# Editing a minibinder against RraB

A protein surface that mixes nonpolar side chains, charges and exposed backbone poses a chemical problem: a binder must cover the greasy parts while replacing the hydrogen bonds that polar groups lose from water. Here that surface belongs to the ribonuclease E inhibitor RraB from an unclassified Nocardioides, and the binder has 93 residues.

Target sequence: MPIERPRPPQRPFDTGHAGDDEQLTQMSEQRHLVTPRRWTHFLFFPDEAVAHAVGAERGVEWQIDVLATPDSSGWTLQLTRDAVQVSALAVKQARADFTVLAQSRGGEYDGWRAWL

Starting binder: DKIKKIVKKVIKVLKKLIKYTTSKRVKKGLKIVIKFLAKVFGVDVDVDDDDDDDYTYEEYLDIANSIADYLHLYNREASFPLNTVMNYLQAQQ

Modelled complex:
């Protein structure tokens, strides 16, 4: 009589970005995609002033923080929203939108994190 | 030996946080801090060795403080043990 209540992880995600797919898979395995989460995006800029300027444009919609990158290579603009249902679609859309935003000002989108 | 137990807990949390971010710069900083704390406090760790870091002690402290700031903003529960360790290290100066 098999006991099969624990399911294997959900099927692989296909957002078009391998790192995002892996992150979503790990979150799904821990059931972290079931509930809304605080969700942070990282936009990297070499210049602190640029990070602040981009953040100021978004400050109505997002919680804005500018910190030196943890590896000391530049500056990270952090854009955070509370109570977000993190999904493959949301991740794919956010990467597309923030990549354009960051690149338009000489930066790059450096991924995202959901809070535990 | 209370601090060593806290350091082991911090390292475990930082390893978990590596799994939950797609930021390569945040992942790199987390790995740097894990290796730094492991060396300072004599804790064995199994960390990806694709980094060949050559920072001064003060530079390691700066990176660790940057990670503490990051955790404070995003995961306060995870930030308290790291802040405790950083306060301990600063008090040794």
């Amino acid at each position: 009589m098999p006991i099969e209540r624990p399911r294997p992880p959900q099927r692989p995600f296909d957002t078009g970005h391998a790192g995002d797919d892996e992150q979503l898979t790990q979150m799904s395995e821990q059931r972290h995609l079931v509930t809304p989460r605080r969700w942070t995006h990282f936009l990297f800029f070499p210049d602190e002033a640029v990070a602040h300027a981009v953040g100021a444009e978004r400050g109505v919609e997002w919680q804005i923080d500018v910190l030196a990158t943890p590896d000391s290579s530049g500056w990270t603009l952090q854009l955070t929203r509370d109570a977000v249902q993190v999904s493959a679609l949301a991740v794919k859309q956010a990467r597309a939108d923030f990549t354009v935003l960051a690149q338009s000002r000489g930066g790059e989108y450096d991924g995202w994190r959901a809070w535990l | 030996d209370k601090i060593k137990k806290i350091v082991k807990k911090v390292i475990k949390v930082l390893k978990k946080l590596i799994k939950y971010t797609t930021s390569k710069r945040v992942k790199k900083g987390l790995k740097i801090v894990i290796k730094f704390l492991a060396k300072v406090f004599g804790v064995d760790v199994d960390v990806d060795d694709d980094d060949d870091d050559d920072y001064t002690y003060e530079e390691y402290l700066d990176i660790a403080n940057s990670i503490a700031d990051y955790l404070h903003l995003y995961n306060r529960e995870a930030s308290f043990p790291l802040n405790t360790v950083m306060n301990y290290l600063q008090a040794q100066q």

All structures and binding outcomes here are computed, not measured. The starting design has no reliably modelled pose. Each step edits the parent, meaning the best design so far.

## Step 1: Y to S at position 20

Predicted engagement of the target intensifies with Y to S at position 20. The complex now settles into a defined pose, with binder S20, in helix 1, against target L116. The bulky ring may have obstructed docking, though there is no trustworthy earlier pose to compare. This variant becomes the parent.

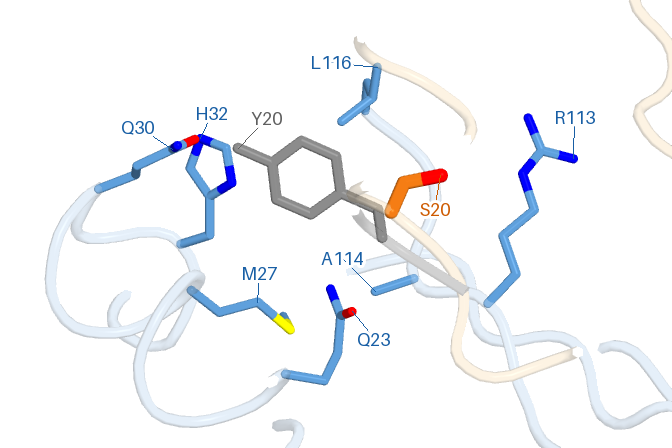
Y to S at position 20 near target R113 and L116, with the old side chain gray, the new one orange and target residues blue. In every panel, a dashed line is a polar contact in that particular model; the description keeps to bonds found in a majority of the models.

## Step 2: L to K at position 73

If we introduce L to K at position 73, we see far looser predicted binding. The binder's loop leucine has no steady target contact, yet with lysine the pose becomes uncertain. Direct contacts do not explain the loss, and the parent stays.

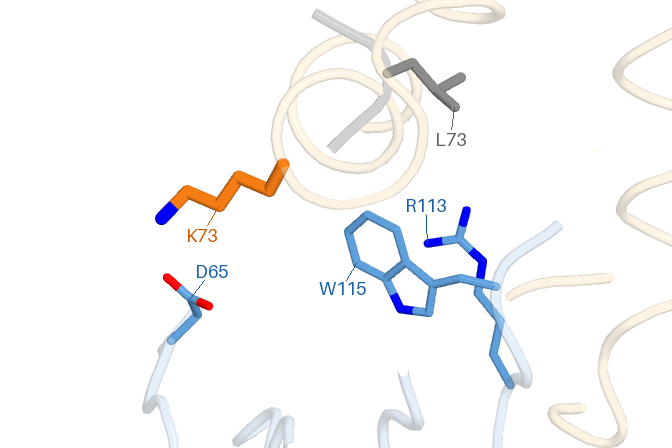
L to K at position 73, laid onto the parent's pose, near target D65, R113 and W115.

## Step 3: Y to R at position 70

Y to R at position 70 yields a binder predicted to be about equivalent to the parent. Binder Y70, in helix 3, lies against target L67 through P70 and T76, with several hydrogen bonds. Arginine keeps only the L67 contact and a bond to the A68 backbone.

Elsewhere, the binder gains hydrogen bonds to target Q26 and R113, while its L71 and H72 lose contacts. These shifts may cancel out. The edit is not kept.

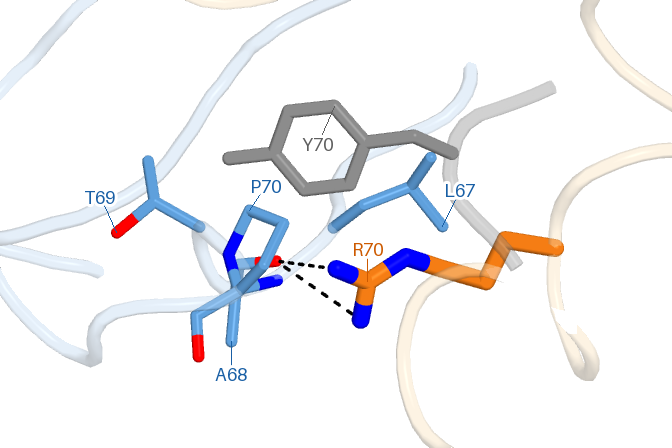
Y to R at position 70, with the old binder laid onto the new pose, near target L67 through P70.

## Step 4: L to M at position 17

With L to M at position 17 in place, the target is predicted to be engaged worse than by the parent. Binder L17, in helix 1, only grazes target R113, and methionine leaves no dependable pose. So faint a contact hardly explains the decline. Leucine stays.

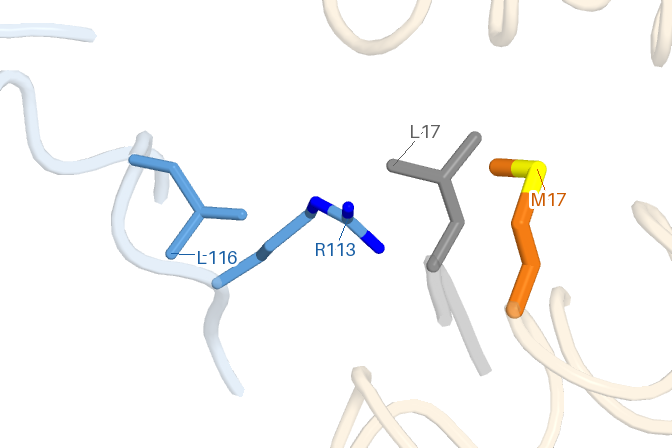
L to M at position 17 near target R113 and L116.

## Step 5: S to K at position 23, L to D at position 71

In simulations, the variant with S to K at position 23 and L to D at position 71 is predicted to bind far less favorably than the parent. Binder S23, in a loop, rests on target F42 and D110 and hydrogen-bonds to the side chain and backbone of D110. Binder L71 rests on target R113 and bonds to it through its own backbone.

Both new charges look complementary to those partners, yet the pose is lost. Either edit could be responsible, and neither is kept.

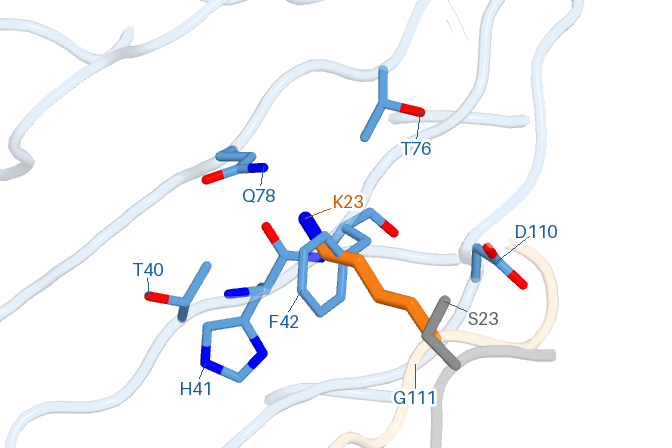
S to K at position 23, laid onto the parent's pose, near target F42, D110 and G111.

## Step 6: Y to L at position 70

Next is Y to L at position 70. Predicted verdict: a loss. Leucine lacks the hydroxyl through which binder Y70 bonds to target A68, T69 and T76, and no reliable pose emerges. This parent may need some polar anchoring here, and it keeps tyrosine.

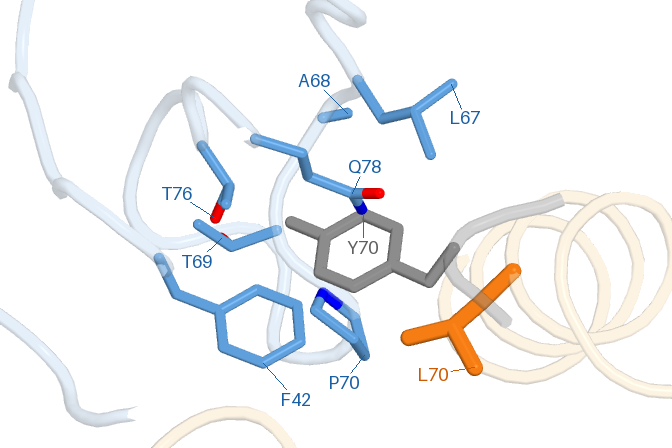
Y to L at position 70 near target L67, P70 and T76.

## Step 7: S to Y at position 23

Modelled engagement wanes sharply with S to Y at position 23. Serine's close fit against target F42 and D110 gives way to an uncertain pose. This edit stands alone, so it shows that the position matters, probably because a large side chain cannot fit where the small hydroxyl bonds. Serine stays.

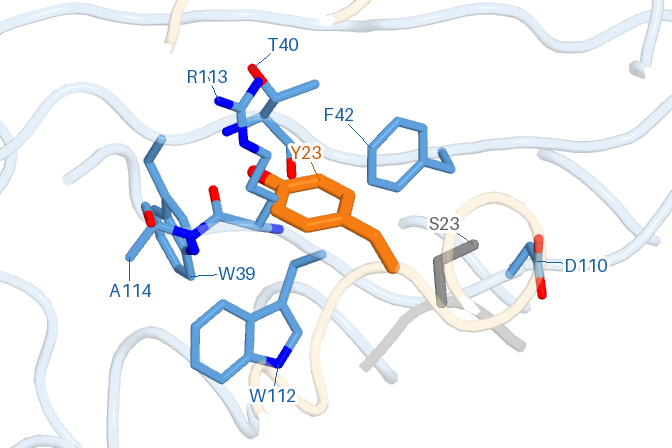
S to Y at position 23, laid onto the parent's pose, near target F42, D110 and W112.

## Step 8: D to R at position 69, Y to F at position 70

If we introduce D to R at position 69 and Y to F at position 70, predicted binding holds about steady. Binder D69 has no lasting contact, whereas R69 reaches target L67. Binder F70 gives up tyrosine's hydrogen bonds and lies against target F42, Q78 and W115.

The binder also gains contacts at positions 20, 73 and 74 and loses some at 24 and 71. New packing may offset the lost bonds. The parent is unchanged.

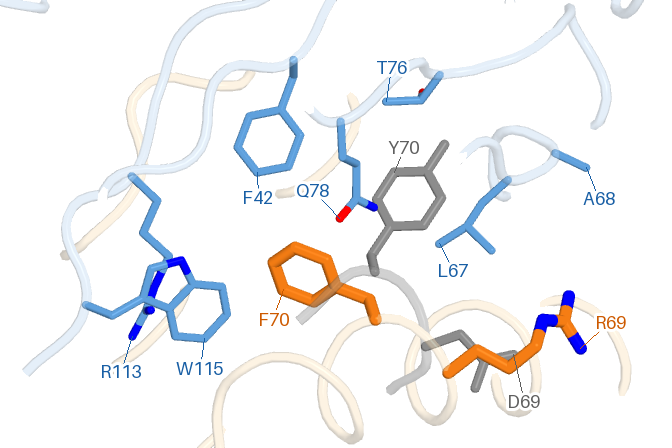
D to R at position 69 and Y to F at position 70 near target F42, L67 and W115.

## Step 9: K to H at position 24, D to M at position 69

K to H at position 24 and D to M at position 69 together yield a far looser predicted binder, with no settled pose. Binder K24, in helix 2, bonds to target D110 through its backbone, which histidine could also do, and D69 has no steady partner. The contacts single out neither edit, and both are dropped.

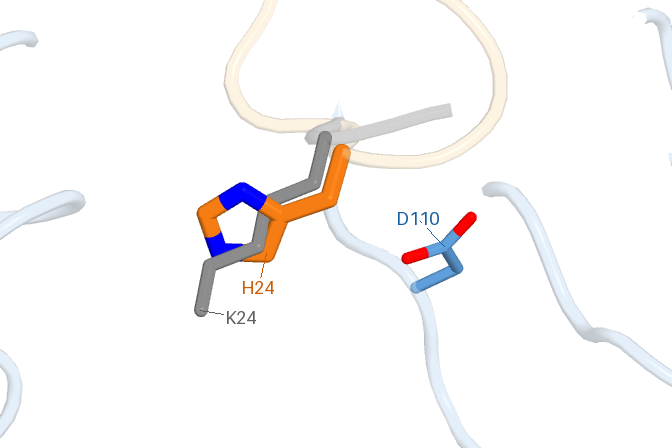
K to H at position 24 near target D110.

## Step 10: K to D at position 19, Y to D at position 74

With K to D at position 19 and Y to D at position 74, predicted engagement is better than the parent's. Binder position 19 keeps its backbone hydrogen bond to target Q23, and loop position 74 has no stable contact before or after. The added negative charge might help, but the contacts offer no explanation. Both edits carry forward.

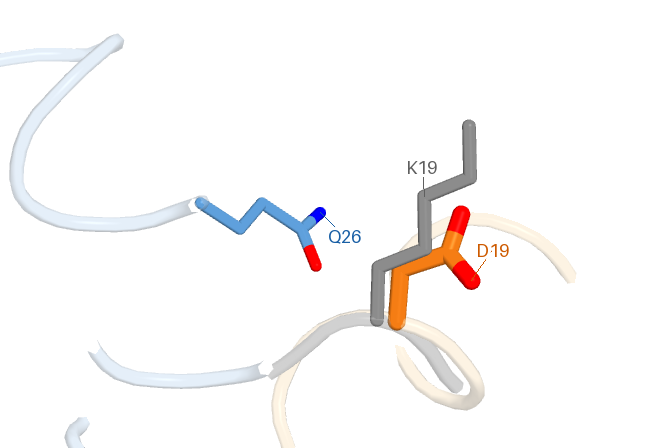
K to D at position 19 near target Q26.

## Step 11: S to N at position 66

In simulations, the variant with S to N at position 66 is predicted to bind more favorably than the parent. Binder S66, in helix 3, merely brushes target A68, T69 and P70. Asparagine rests on P70 and hydrogen-bonds to its backbone and to target S72. The longer amide appears to reach polar groups that serine cannot. This is the new parent.

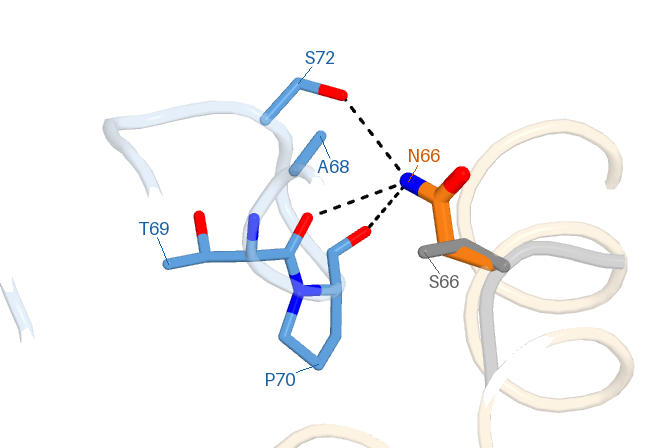
S to N at position 66 near target T69, P70 and S72.

## Step 12: Y to R at position 70

Y to R at position 70 returns on the updated parent. Predicted verdict: a loss. Binder Y70 now covers target F42, L67, P70 and T76 and bonds to T76. Arginine bonds to the target's A68 backbone and Q78 but packs only against L67. The same edit was neutral in step 3, so its cost seems to depend on the surrounding interface. Tyrosine stays.

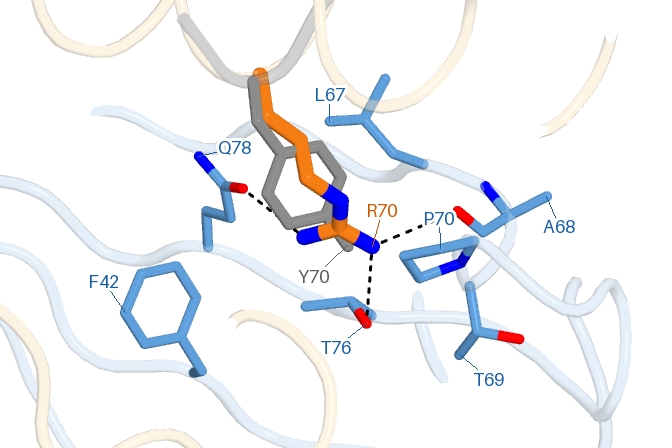
Y to R at position 70 near target L67, A68 and Q78.

## Step 13: Y to N at position 70

Predicted engagement wanes with Y to N at position 70. Of tyrosine's four target partners, asparagine retains only L67. Binder S20 gains contact with target R113, but N66 loses its bonds to target P70 and S72. A small polar residue here may unsettle the neighboring helical turn. The edit is discarded.

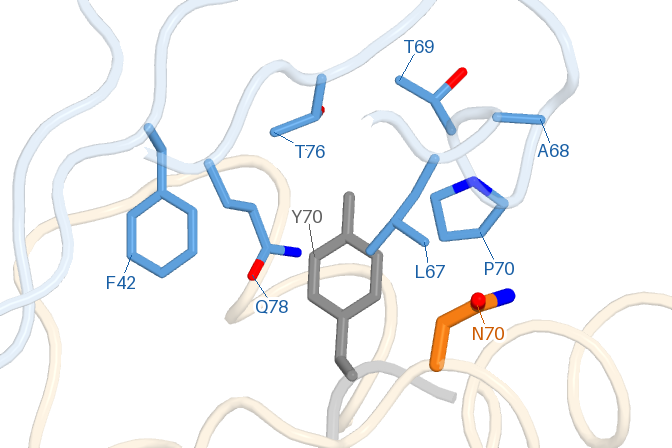
Y to N at position 70 near target F42, L67 and P70.

## Step 14: N to L at position 66, L to M at position 73

If we introduce N to L at position 66 and L to M at position 73, predicted binding loosens. Binder L66 touches target A68 but cannot make the amide's hydrogen bonds, and I67 loses target P70. Binder M73 newly meets target D65.

Other gains, including a salt bridge from binder D74 to target R113, do not compensate. The missing amide is a plausible cause, though it is not isolated. The parent stays.

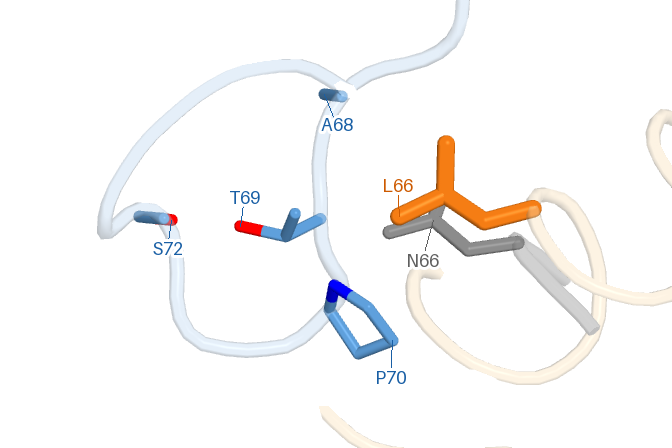
N to L at position 66 near target A68, P70 and S72.

## Step 15: R to M at position 25, N to Q at position 66

R to M at position 25 with N to Q at position 66 yields a much looser predicted binder. Binder R25, in helix 2, lies on target F44 and forms salt bridges with E108 and D110. Methionine keeps the packing and adds target T69, but cannot pair with those acids. Binder Q66, one carbon longer than asparagine, loses the hydrogen bonds and only skims the target loop.

Binder S23 also loses its bond to the target D110 backbone, while K28 gains a salt bridge to target D71. With two polar anchors disturbed, blame cannot be divided. Neither edit is kept.

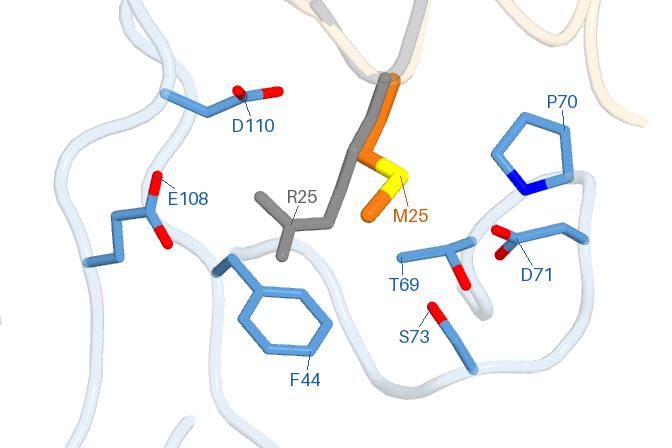
R to M at position 25 near target F44, E108 and D110.

## Step 16: I to T at position 32, Y to L at position 70

With I to T at position 32 and Y to L at position 70, the target is predicted to be engaged better than by the parent. Binder position 32, in helix 2, has no steady contact either way. Binder L70 gives up target F42 and the bond to T76, still covers L67, P70 and T76, and gains a backbone bond to Q78.

Leucine alone was unfavorable in step 6. Binder N66 may now supply the polar anchoring, but T32 could also contribute. Both edits carry forward.

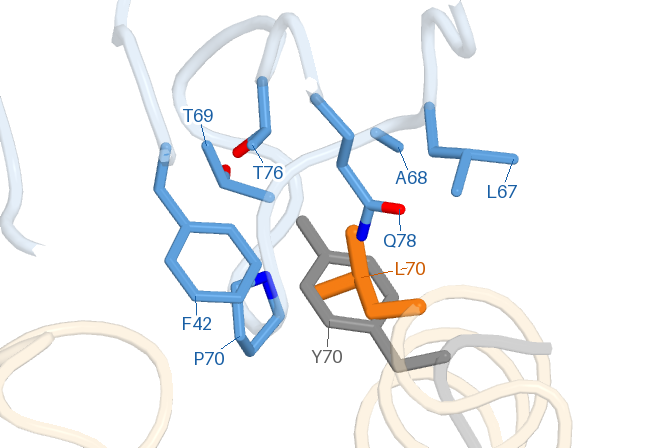
Y to L at position 70 near target L67, P70, T76 and Q78.

## Step 17: I to M at position 63

In simulations, the variant with I to M at position 63 is predicted to bind about as favorably as the parent. Both side chains rest on target P70 from binder helix 3, and methionine's extra reach to target D71 brings no evident benefit. Isoleucine stays.

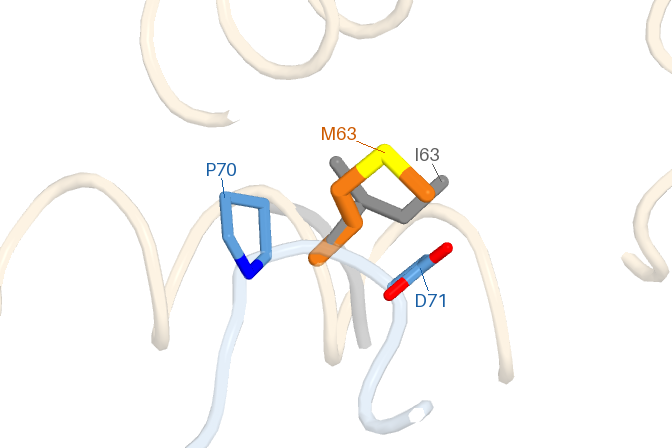
I to M at position 63 near target P70 and D71.

## Step 18: L to I at position 17, L to R at position 70

Next is L to I at position 17 with L to R at position 70. Predicted verdict: a large loss. Binder I17 sits more firmly on target R113, and S20 gains a bond to it. Binder R70, however, keeps only target L67, while K24 loses its bond to target D110 and N66 its bonds to the T69 and P70 backbone. Arginine may displace these anchors, though it is not the only change. The parent stays.

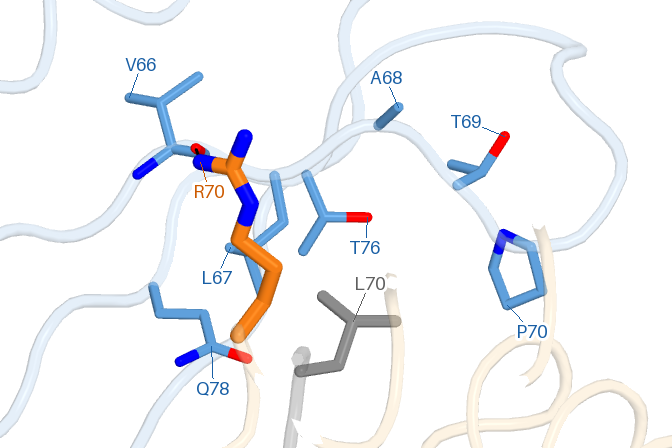
L to R at position 70 near target L67, P70 and T76.

## Step 19: L to I at position 17, D to Q at position 53

Modelled engagement wanes with L to I at position 17 and D to Q at position 53. Binder position 17 still just grazes target R113, and loop position 53 makes no steady contact in either form. The contacts leave this decline unexplained, and both edits are dropped.

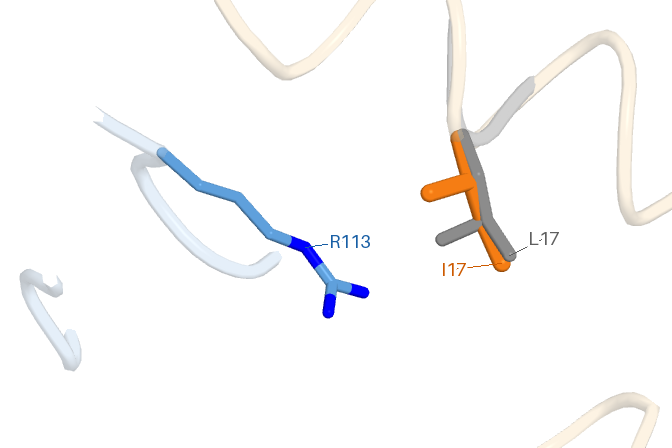
L to I at position 17 near target R113.

## The final design

The best design comes from step 16 and carries binder D19, S20, T32, N66, L70 and D74. It is predicted to bind far better than the start, with a confidently modelled interface.

Final binder: DKIKKIVKKVIKVLKKLIDSTTSKRVKKGLKTVIKFLAKVFGVDVDVDDDDDDDYTYEEYLDIANNIADLLHLDNREASFPLNTVMNYLQAQQ

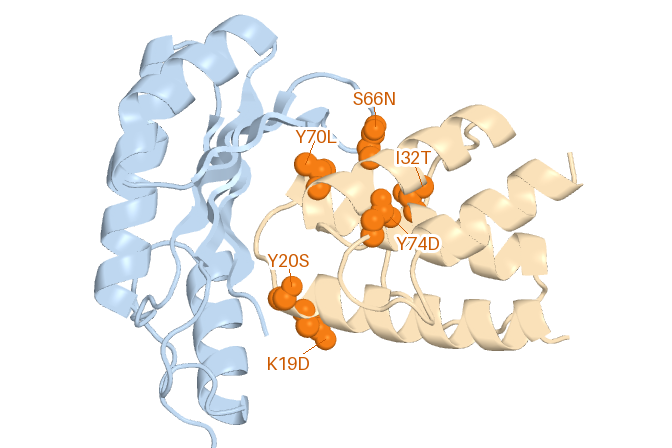
The final complex, with the target pale blue, the binder pale orange and side chains that differ from the start as orange spheres.

## What this target wants

The predictions favor two anchoring regions. In the first, binder T21 and T22 hydrogen-bond to the target W112 backbone, and binder positions 23 to 25 converge on target D110. Position 23 suits a small hydroxyl, and arginine at 25 pairs with target E108 and D110 while covering F44. Binder V26 rests on target F42.

In the second, helix 3 meets the target loop around P70. Asparagine at binder position 66 supplies hydrogen bonds, with nonpolar residues at 63, 67 and 70 packing around it. Once N66 is present, the predictions favor leucine (tested with T32) or tyrosine at 70 over arginine or asparagine. Binder L71 and H72 extend the interface to target R113 and W115.

The predictions disfavor bulk at binder positions 20 and 23, lysine at 73, and replacing L17. Variants that give up R25 or N66 also fare worse, though only paired edits test this. Even positions with little direct contact can shift predicted binding, so each edit needs judging on the current parent.